Engineer: The target is a PadR N-terminal domain-containing transcription regulator from Eubacteriales, with this sequence: MESRFAQQLKKGVLDMVVLRLICERDTYGYELLQELEKKGESFFRLKEGTLYPVLYRLEDNGLIRASWKTGEGRVSPKKYYQITEDGKRVLEEYQEIWERFSACVDRLCGEEGK

The starting binder is an antibody Fv: VH: QVQLQESGPGLVKPSETLSLTCTVSGFSVSGQKWHWVRQAPGKGLEWLGVIQTPLKPKYNTPFTSRLTISVDTSKNQFSLKLSSVTAADTAVYYCARHARGAFDHWGQGTLVTVSS VL: EIVLTQSPDFQSVTPKEKVTITCRASQSVTLLFHWYQQKPDQSPKLLIKHISTLESGIPSRFSGSGSGTDFTLTINSLEAEDAATYYCQQTLNGRATFGQGTKLEIK

Computed backbone of the complex, before any changes:
């Protein structure tokens, strides 16, 4: 069972990592779940009930936008997400804050230089 | 074992464009921050700019009108173009990798001379 | 925008002595402050990151300290191989500035 500490850390950074993945390429929710788990070494194994509220928040804040695209063959349309110009600006800000924050945490915890 | 190697012409005529490429091996160029730094003969280090795909580059203020930094992910390279060069642009040019705020890997540097 | 001023510009030193190089920033730069060594005809080499953390492979005779706007690189027992030019650097907000450099020579 995942610790509450790990859950809180994940919750604190999830907007940034989701926004980053959408920045790298347009994608849809299920593909994003798989990419998060793969790139996050299973630490970011999320359920749809966790990911979609993040996507709704990012969309409501104008950081991503969605469009419906028809899949291959006769499959149902998929909701694809694309990062906006505001989303790129906010992502850069989040990444700069994270760089400073993580350096401070590492120093306080004695892990700096590892 | 990350390695960076600058390449490009060593001689450029005034008013033309200086163009350099940094080839990265042992590490993916995608998604990381990459820097260009130069050093005029006998002078100190001067930061030129940074790129992290797919975000827009940031440039040192004196170079914003003349400098373009770009990435070619298929070749695992990033590049520098500096337009309208003068003798003041003669320098050794370095590429460097960003690692948590510091530049932990540097290329060997390539001298570019601006002369008629 | 952020200016780093090193002192001294040049220092001639005797082996086994303690060397101190200072760097003053025009404004606070937080932990995103670093030191580099550059030997003649070589690329710069990262010595110390985040004010005081030695990069892997750097001898323990090197140390960094400071806070706010004032930072110090110390070499506690100078060796001949330490003859080089030293640069301070800040990397706040995804940008970078270098100090003008301090050249150390062996007497």
């Amino acid at each position: 069972m995942e610790s509450r500490f790990a859950q809180q850390l994940k919750k604190g950074v999830l907007d940034m990592v989701v926004l980053r993945l959408i920045c790298e390429r347009d994608t849809y929710g299920y593909e994003l779940l798989q990419e998060l788990e793969k790139k996050g070494e299973s630490f970011f194994r999320l359920k749809e009930g966790t990911l979609y509220p993040v996507l709704y928040r990012l969309e409501d804040n104008g950081l991503i936008r969605a469009s419906w695209k028809t899949g291959e063959g006769r499959v149902s349309p998929k909701k694809y997400y694309q990062i906006t110009e505001d989303g790129k600006r906010v992502l850069e800000e989040y990444q700069e804050i994270w760089e400073r924050f993580s350096a401070c945490v590492d120093r306080l915890c004695g892990e700096e230089g590892k | 074992q990350v390695q960076l190697q600058e390449s490009g012409p060593g001689l450029v005529k005034p008013s033309e464009t200086l163009s350099l490429t940094c080839t990265v091996s042992g590490f993916s160029v995608s998604g990381q921050k990459w820097h260009w730094v130069r050093q005029a003969p006998g002078k100190g280090l001067e930061w030129l700019g940074v790129i992290q795909t797919p975000l827009k580059p940031k440039y040192n203020t004196p170079f914003t009108s003349r400098l373009t930094i770009s990435v070619d992910t298929s070749k695992n390279q990033f590049s520098l173009k500096l337009s309208s060069v003068t003798a003041a642009d003669t320098a050794v040019y370095y590429c460097a990798r960003h690692a948590r705020g510091a530049f932990d890997h540097w290329g060997q540097g390539t001298l570019v001379t601006v002369s008629s | 925008e952020i200016v780093l001023t090193q002192s001294p510009d040049f220092q001639s030193v005797t082996p086994k002595e303690k060397v101190t190089i200072t760097c003053r920033a025009s404004q606070s730069v937080t932990l995103l402050f670093h030191w580099y060594q550059q030997k003649p005809d070589q690329s710069p080499k990262l010595l110390i990151k985040h004010i005081s953390t030695l990069e892997s492979g750097i001898p323990s005779r090197f140390s960094g300290s400071g806070s706010g706007t004032d930072f110090t690189l110390t070499i506690n027992s100078l060796e001949a191989e330490d003859a080089a030019t030293y640069y301070c650097q800040q990397t706040l907000n995804g940008r970078a500035t270098f100090g003008q450099g301090t050249k150390l020579e062996i007497k």

How does it sit?

Analyst: It lies across a mostly helical surface. Binder residues carry H: or L: for the heavy or light chain, target residues have no prefix, and numbering is sequential along each chain. CDR-H2 meets R20, C23, K88, E92, Q95 and E96, while CDR-H3 reaches E99, S102 and D106. The light chain covers A103, C104, R107 and E112. Structures and outcomes are computed rather than measured, with each effect drawn from comparing predicted interfaces.

Engineer: With that as the working design, what does H:L55→P + H:R100→F do?

Analyst: The mutant ranks far lower. H:L55 originally rests against K88 and E92, while H:R100 forms a salt bridge with D106 and a hydrogen bond to the S102 backbone. Phenylalanine can make neither bond, and proline may distort CDR-H2, but no reliable pose emerges and the two effects cannot be separated.

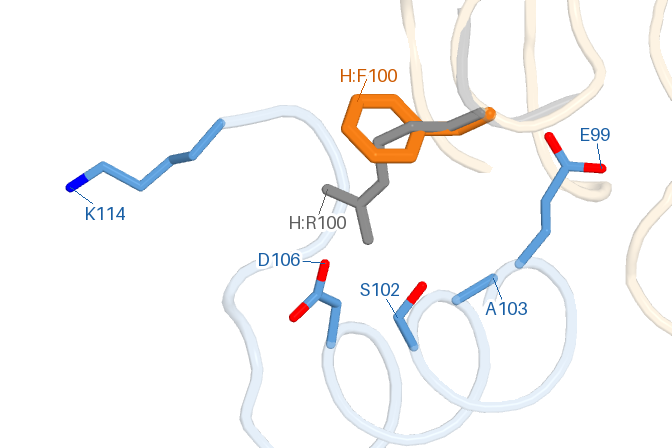
H:R100→F is overlaid on the earlier pose near S102 and D106, with the old side chain gray, the new one orange and target residues blue. These views use one predicted model apiece and draw its polar contacts as dashes; some don't hold up in repeat predictions, and the text doesn't count them.

Engineer: What about H:H98→A?

Analyst: It is predicted to weaken binding greatly. This CDR-H3 histidine lies against E99 and hydrogen-bonds to it. Alanine is short and nonpolar, and the mutant has no dependable placement, suggesting that the histidine is an anchor.

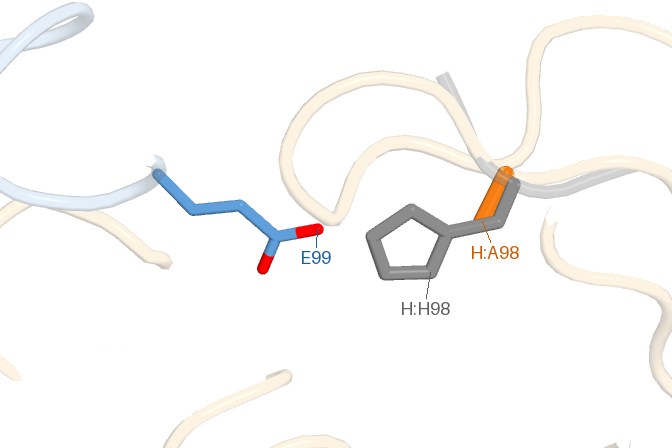
H:H98→A is shown with E99.

Engineer: And H:H98→N + L:N93→D?

Analyst: The pair is computed to be strongly unfavorable, and its pose is uncertain. Asparagine can donate hydrogen bonds but may not match histidine's fit against E99. In CDR-L3, L:N93 grazes E96, so an aspartate there could add repulsion.

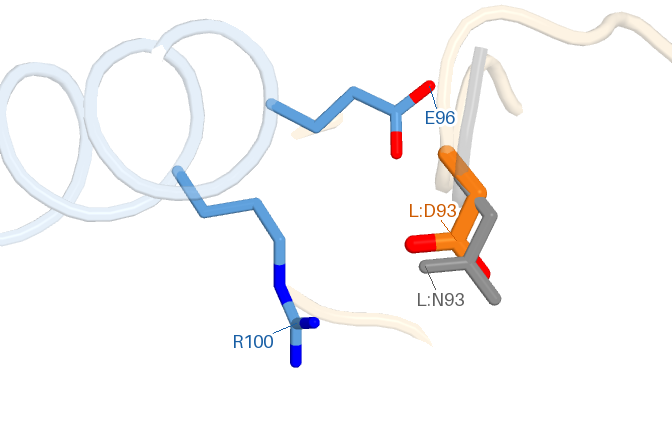
L:N93→D appears beside the target's E96 and R100.

Engineer: How does H:L55→N fare?

Analyst: The modelled interaction gets much weaker, with no trustworthy pose. Although K88 and E92 have charged tips, their hydrocarbon stems offer leucine a nonpolar surface. A polar amide of similar size probably suits that surface poorly.

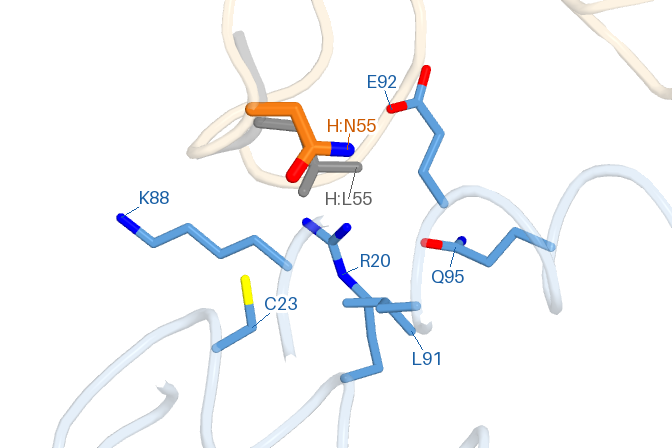
H:L55→N is shown among C23, K88 and E92.

Engineer: What happens with L:T53→L?

Analyst: The ranking is essentially unchanged. This CDR-L2 position trades its hydrogen bond and contact with E112 for packing against E111. The exchange appears even, and the working design keeps threonine.

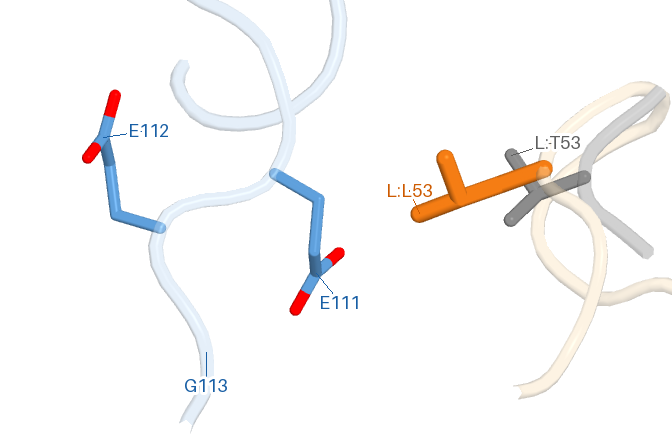
L:T53→L appears with E111, E112 and G113.

Engineer: And H:Q52→R + L:K49→F?

Analyst: That is expected to reduce affinity. H:Q52 in CDR-H2 hydrogen-bonds to Q95, whereas the framework residue L:K49 only brushes G113. Arginine might be too long or be repelled by nearby R20, but the mutant cannot be placed reliably, and either substitution could be responsible.

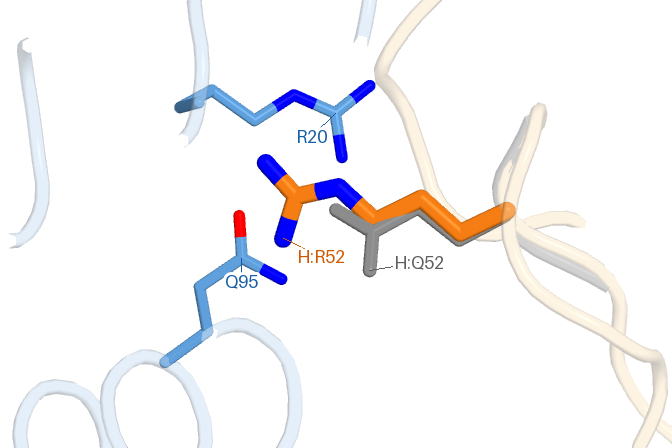
H:Q52→R is drawn with R20 and Q95.

Engineer: What does L:L31→I + L:T53→N give?

Analyst: It ranks higher and becomes the working design. In CDR-L1, isoleucine keeps leucine's contacts with A103, C104 and R107 and adds the target's R100. L:N53 still lies against E112 but hydrogen-bonds to the G113 backbone instead, and L:L32 gains contact with E99. Isoleucine's different branching may fit the helix more closely, though the credit belongs to the pair.

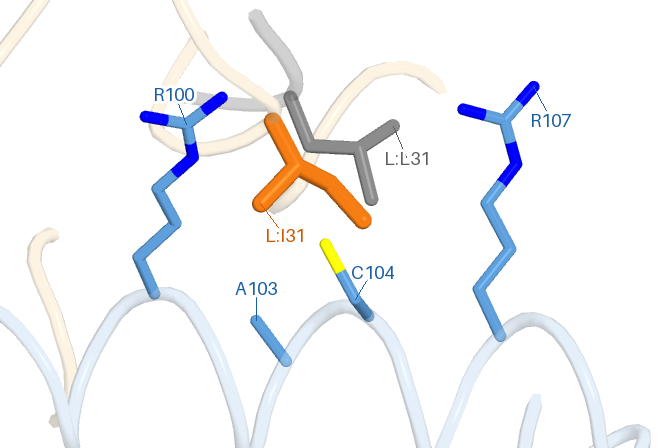
L:L31→I is shown against the target's R100, A103, C104 and R107.

Engineer: From there, what about L:I51→L + L:S52→R?

Analyst: Predicted binding weakens sharply. L:I51 in CDR-L2 hardly reaches R107, and leucine does no more. L:S52 only skims R107 and E112, but its replacement presses against R107. Repulsion between the two arginines is the likely cost.

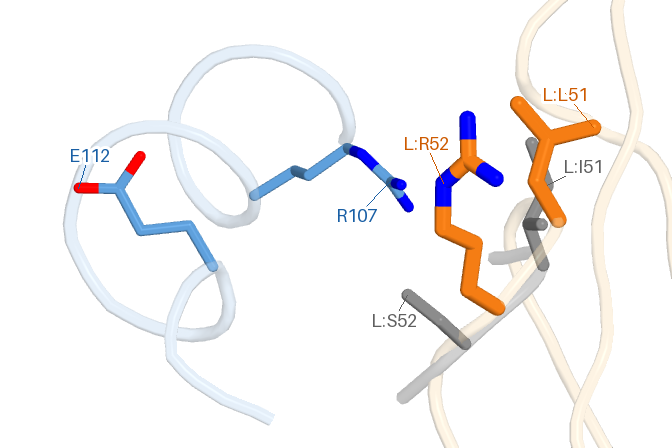
L:I51→L + L:S52→R appears with R107 and E112.

Engineer: And L:N53→S + L:G94→R?

Analyst: This mutant ranks far below the working design. Serine gives up the contacts with E112 and G113. In CDR-L3, where glycine grazes E96, arginine forms a salt bridge with E92, as does H:K58. Other contacts appear too, but H:Q52 loses Q95 and H:L55 leaves C23 and E92. The new charge pairs seem to come at the expense of a better CDR-H2 fit.

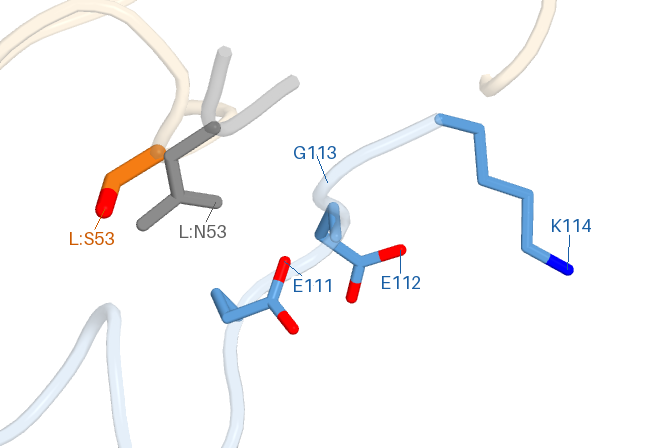
L:N53→S is drawn beside target residues E111 through K114.

Engineer: What is the effect of L:L54→I?

Analyst: It is computed to be about neutral and is not carried forward. This CDR-L2 residue stays at the rim, brushing G113 and now K114. L:L32 picks up the target's R100 without evident benefit.

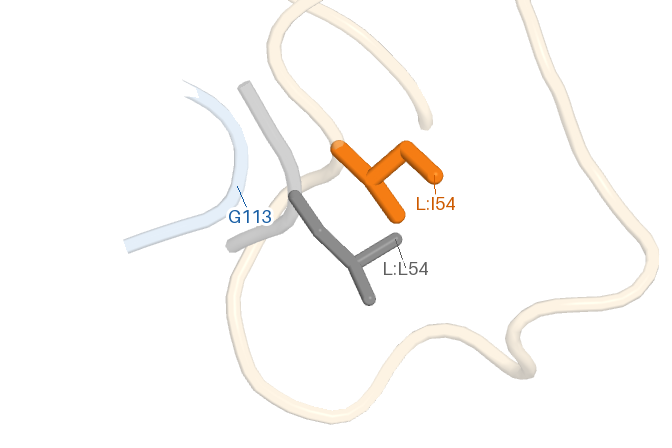
L:L54→I is shown near G113.

Engineer: How about L:L32→K + L:S52→Q?

Analyst: Affinity is expected to fall steeply. L:L32 in CDR-L1 rests on E99, while L:S52 is peripheral. Lysine might seem a natural partner for glutamate, yet no convincing pose results. Losing leucine's packing may matter, as may the longer side chain near R107.

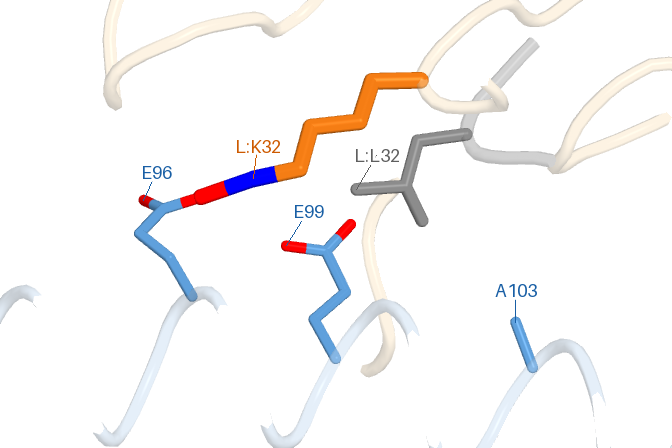
L:L32→K appears with E96, E99 and A103.

Engineer: And H:L55→W + H:K58→N?

Analyst: The modelled interaction becomes far weaker, and the placement is unresolved. In the working design, H:L55 fits against C23, K88 and E92, and H:K58 pairs with E96. Tryptophan may be too bulky for that spot, while asparagine removes a positive charge facing an acidic surface.

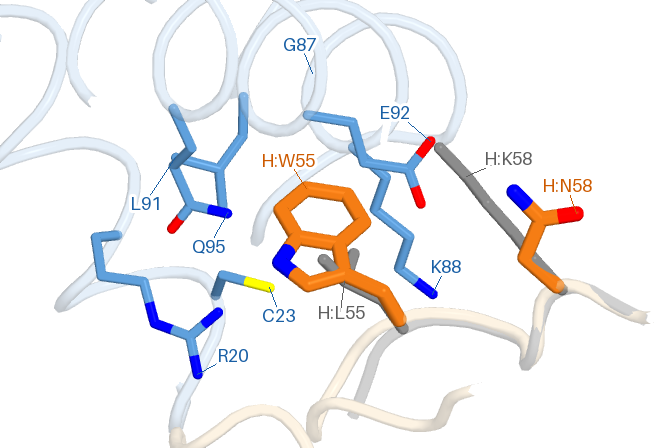
H:L55→W + H:K58→N is overlaid on the earlier pose near C23, K88 and E92.

Engineer: What comes of L:T91→I + L:G94→S?

Analyst: The pair is computed to be favorable, and both CDR-L3 substitutions join the working design. Neither L:T91 nor its replacement holds a steady target contact, and serine, like glycine, only grazes E96. The L:N93 backbone gains a hydrogen bond to E96, while H:K58 loses its salt bridge there. The substituted residues' own contacts do not explain the gain, which may reflect a change in loop shape.

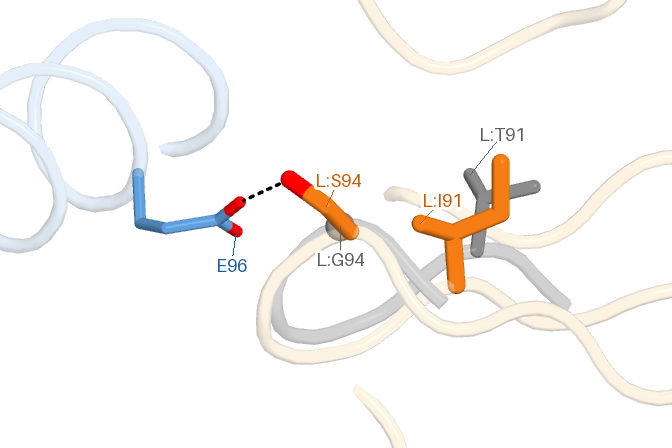
L:T91→I + L:G94→S is shown with E96.

Engineer: What about H:Q52→F + L:T30→Q?

Analyst: It ranks lower. Phenylalanine lies against R20 and Q95 but cannot keep the hydrogen bond to Q95. In CDR-L1, glutamine replaces threonine's packing against the target's R100 with a hydrogen bond. E96 also switches back from L:N93 to H:K58. Either lost hydrogen bond could contribute to the decline.

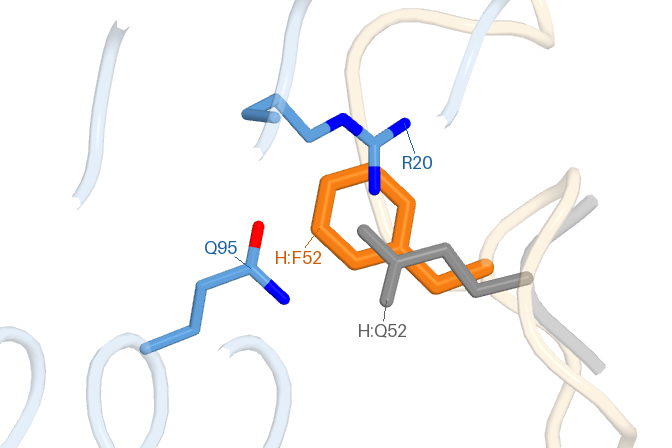
H:Q52→F appears beside R20 and Q95.

Engineer: And H:G101→E?

Analyst: The substitution is computed to be highly unfavorable, leaving no credible pose. This CDR-H3 glycine hydrogen-bonds to E99 through its backbone. Glutamate probably crowds that close approach and sets one negative charge beside another.

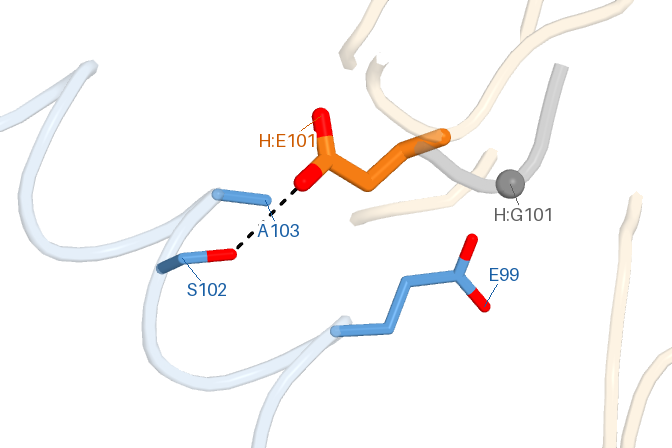
H:G101→E is drawn with E99, S102 and A103.

Engineer: What does H:P54→G do?

Analyst: It is predicted to strengthen binding and is kept. Proline rests on C23, whereas glycine makes only glancing contact with R20, C23 and K88. Its neighbors gain, however: H:Q52 settles against R20, and H:T53 hydrogen-bonds to E24. A more flexible backbone plausibly lets CDR-H2 seat better.

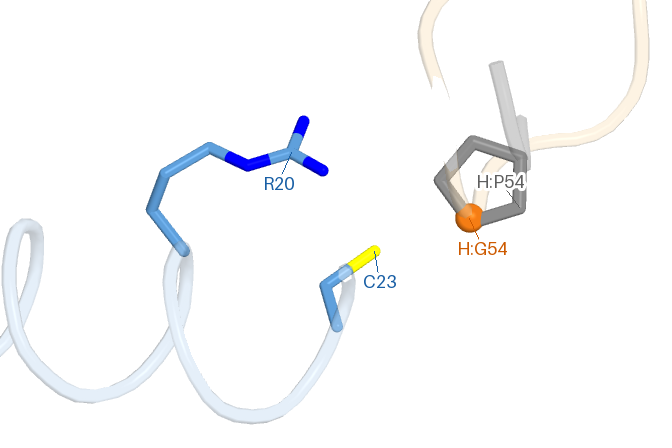
H:P54→G is shown with R20 and C23.

Engineer: Which design ranks highest overall?

Analyst: The one carrying H:P54→G + L:L31→I + L:T53→N + L:T91→I + L:G94→S. It ranks far above the start and has a confidently predicted interface. Its sequence is: VH: QVQLQESGPGLVKPSETLSLTCTVSGFSVSGQKWHWVRQAPGKGLEWLGVIQTGLKPKYNTPFTSRLTISVDTSKNQFSLKLSSVTAADTAVYYCARHARGAFDHWGQGTLVTVSS VL: EIVLTQSPDFQSVTPKEKVTITCRASQSVTILFHWYQQKPDQSPKLLIKHISNLESGIPSRFSGSGSGTDFTLTINSLEAEDAATYYCQQILNSRATFGQGTKLEIK

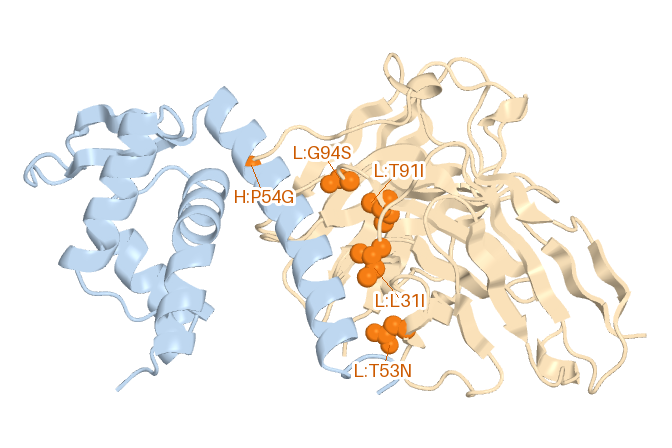
The final complex shows the target in pale blue and the binder in pale orange, with side chains that differ from the start as orange spheres.

Engineer: So what does this target want from a binder?

Analyst: The predictions favor histidine at H:98 and glycine at H:101, both hydrogen-bonding to E99, and a medium-sized nonpolar side chain at H:55 against C23, K88 and E92. Single substitutions support those choices, as well as glycine at H:54.

The evidence elsewhere comes mostly from paired substitutions and is less certain. It favors glutamine at H:52 for Q95, arginine at H:100 for D106, and lysine at H:58, which pairs with E92 in the final design. On the light chain, it favors aliphatic residues at L:31 and L:32 along the helix from E99 to R107, and a CDR-L3 whose backbone reaches E96. The rim positions L:53 and L:54 tolerate some variation.

The predictions argue against positive charge next to R107, acidic side chains beside E96 or E99, and new salt bridges that come with a loss of CDR-H2 packing.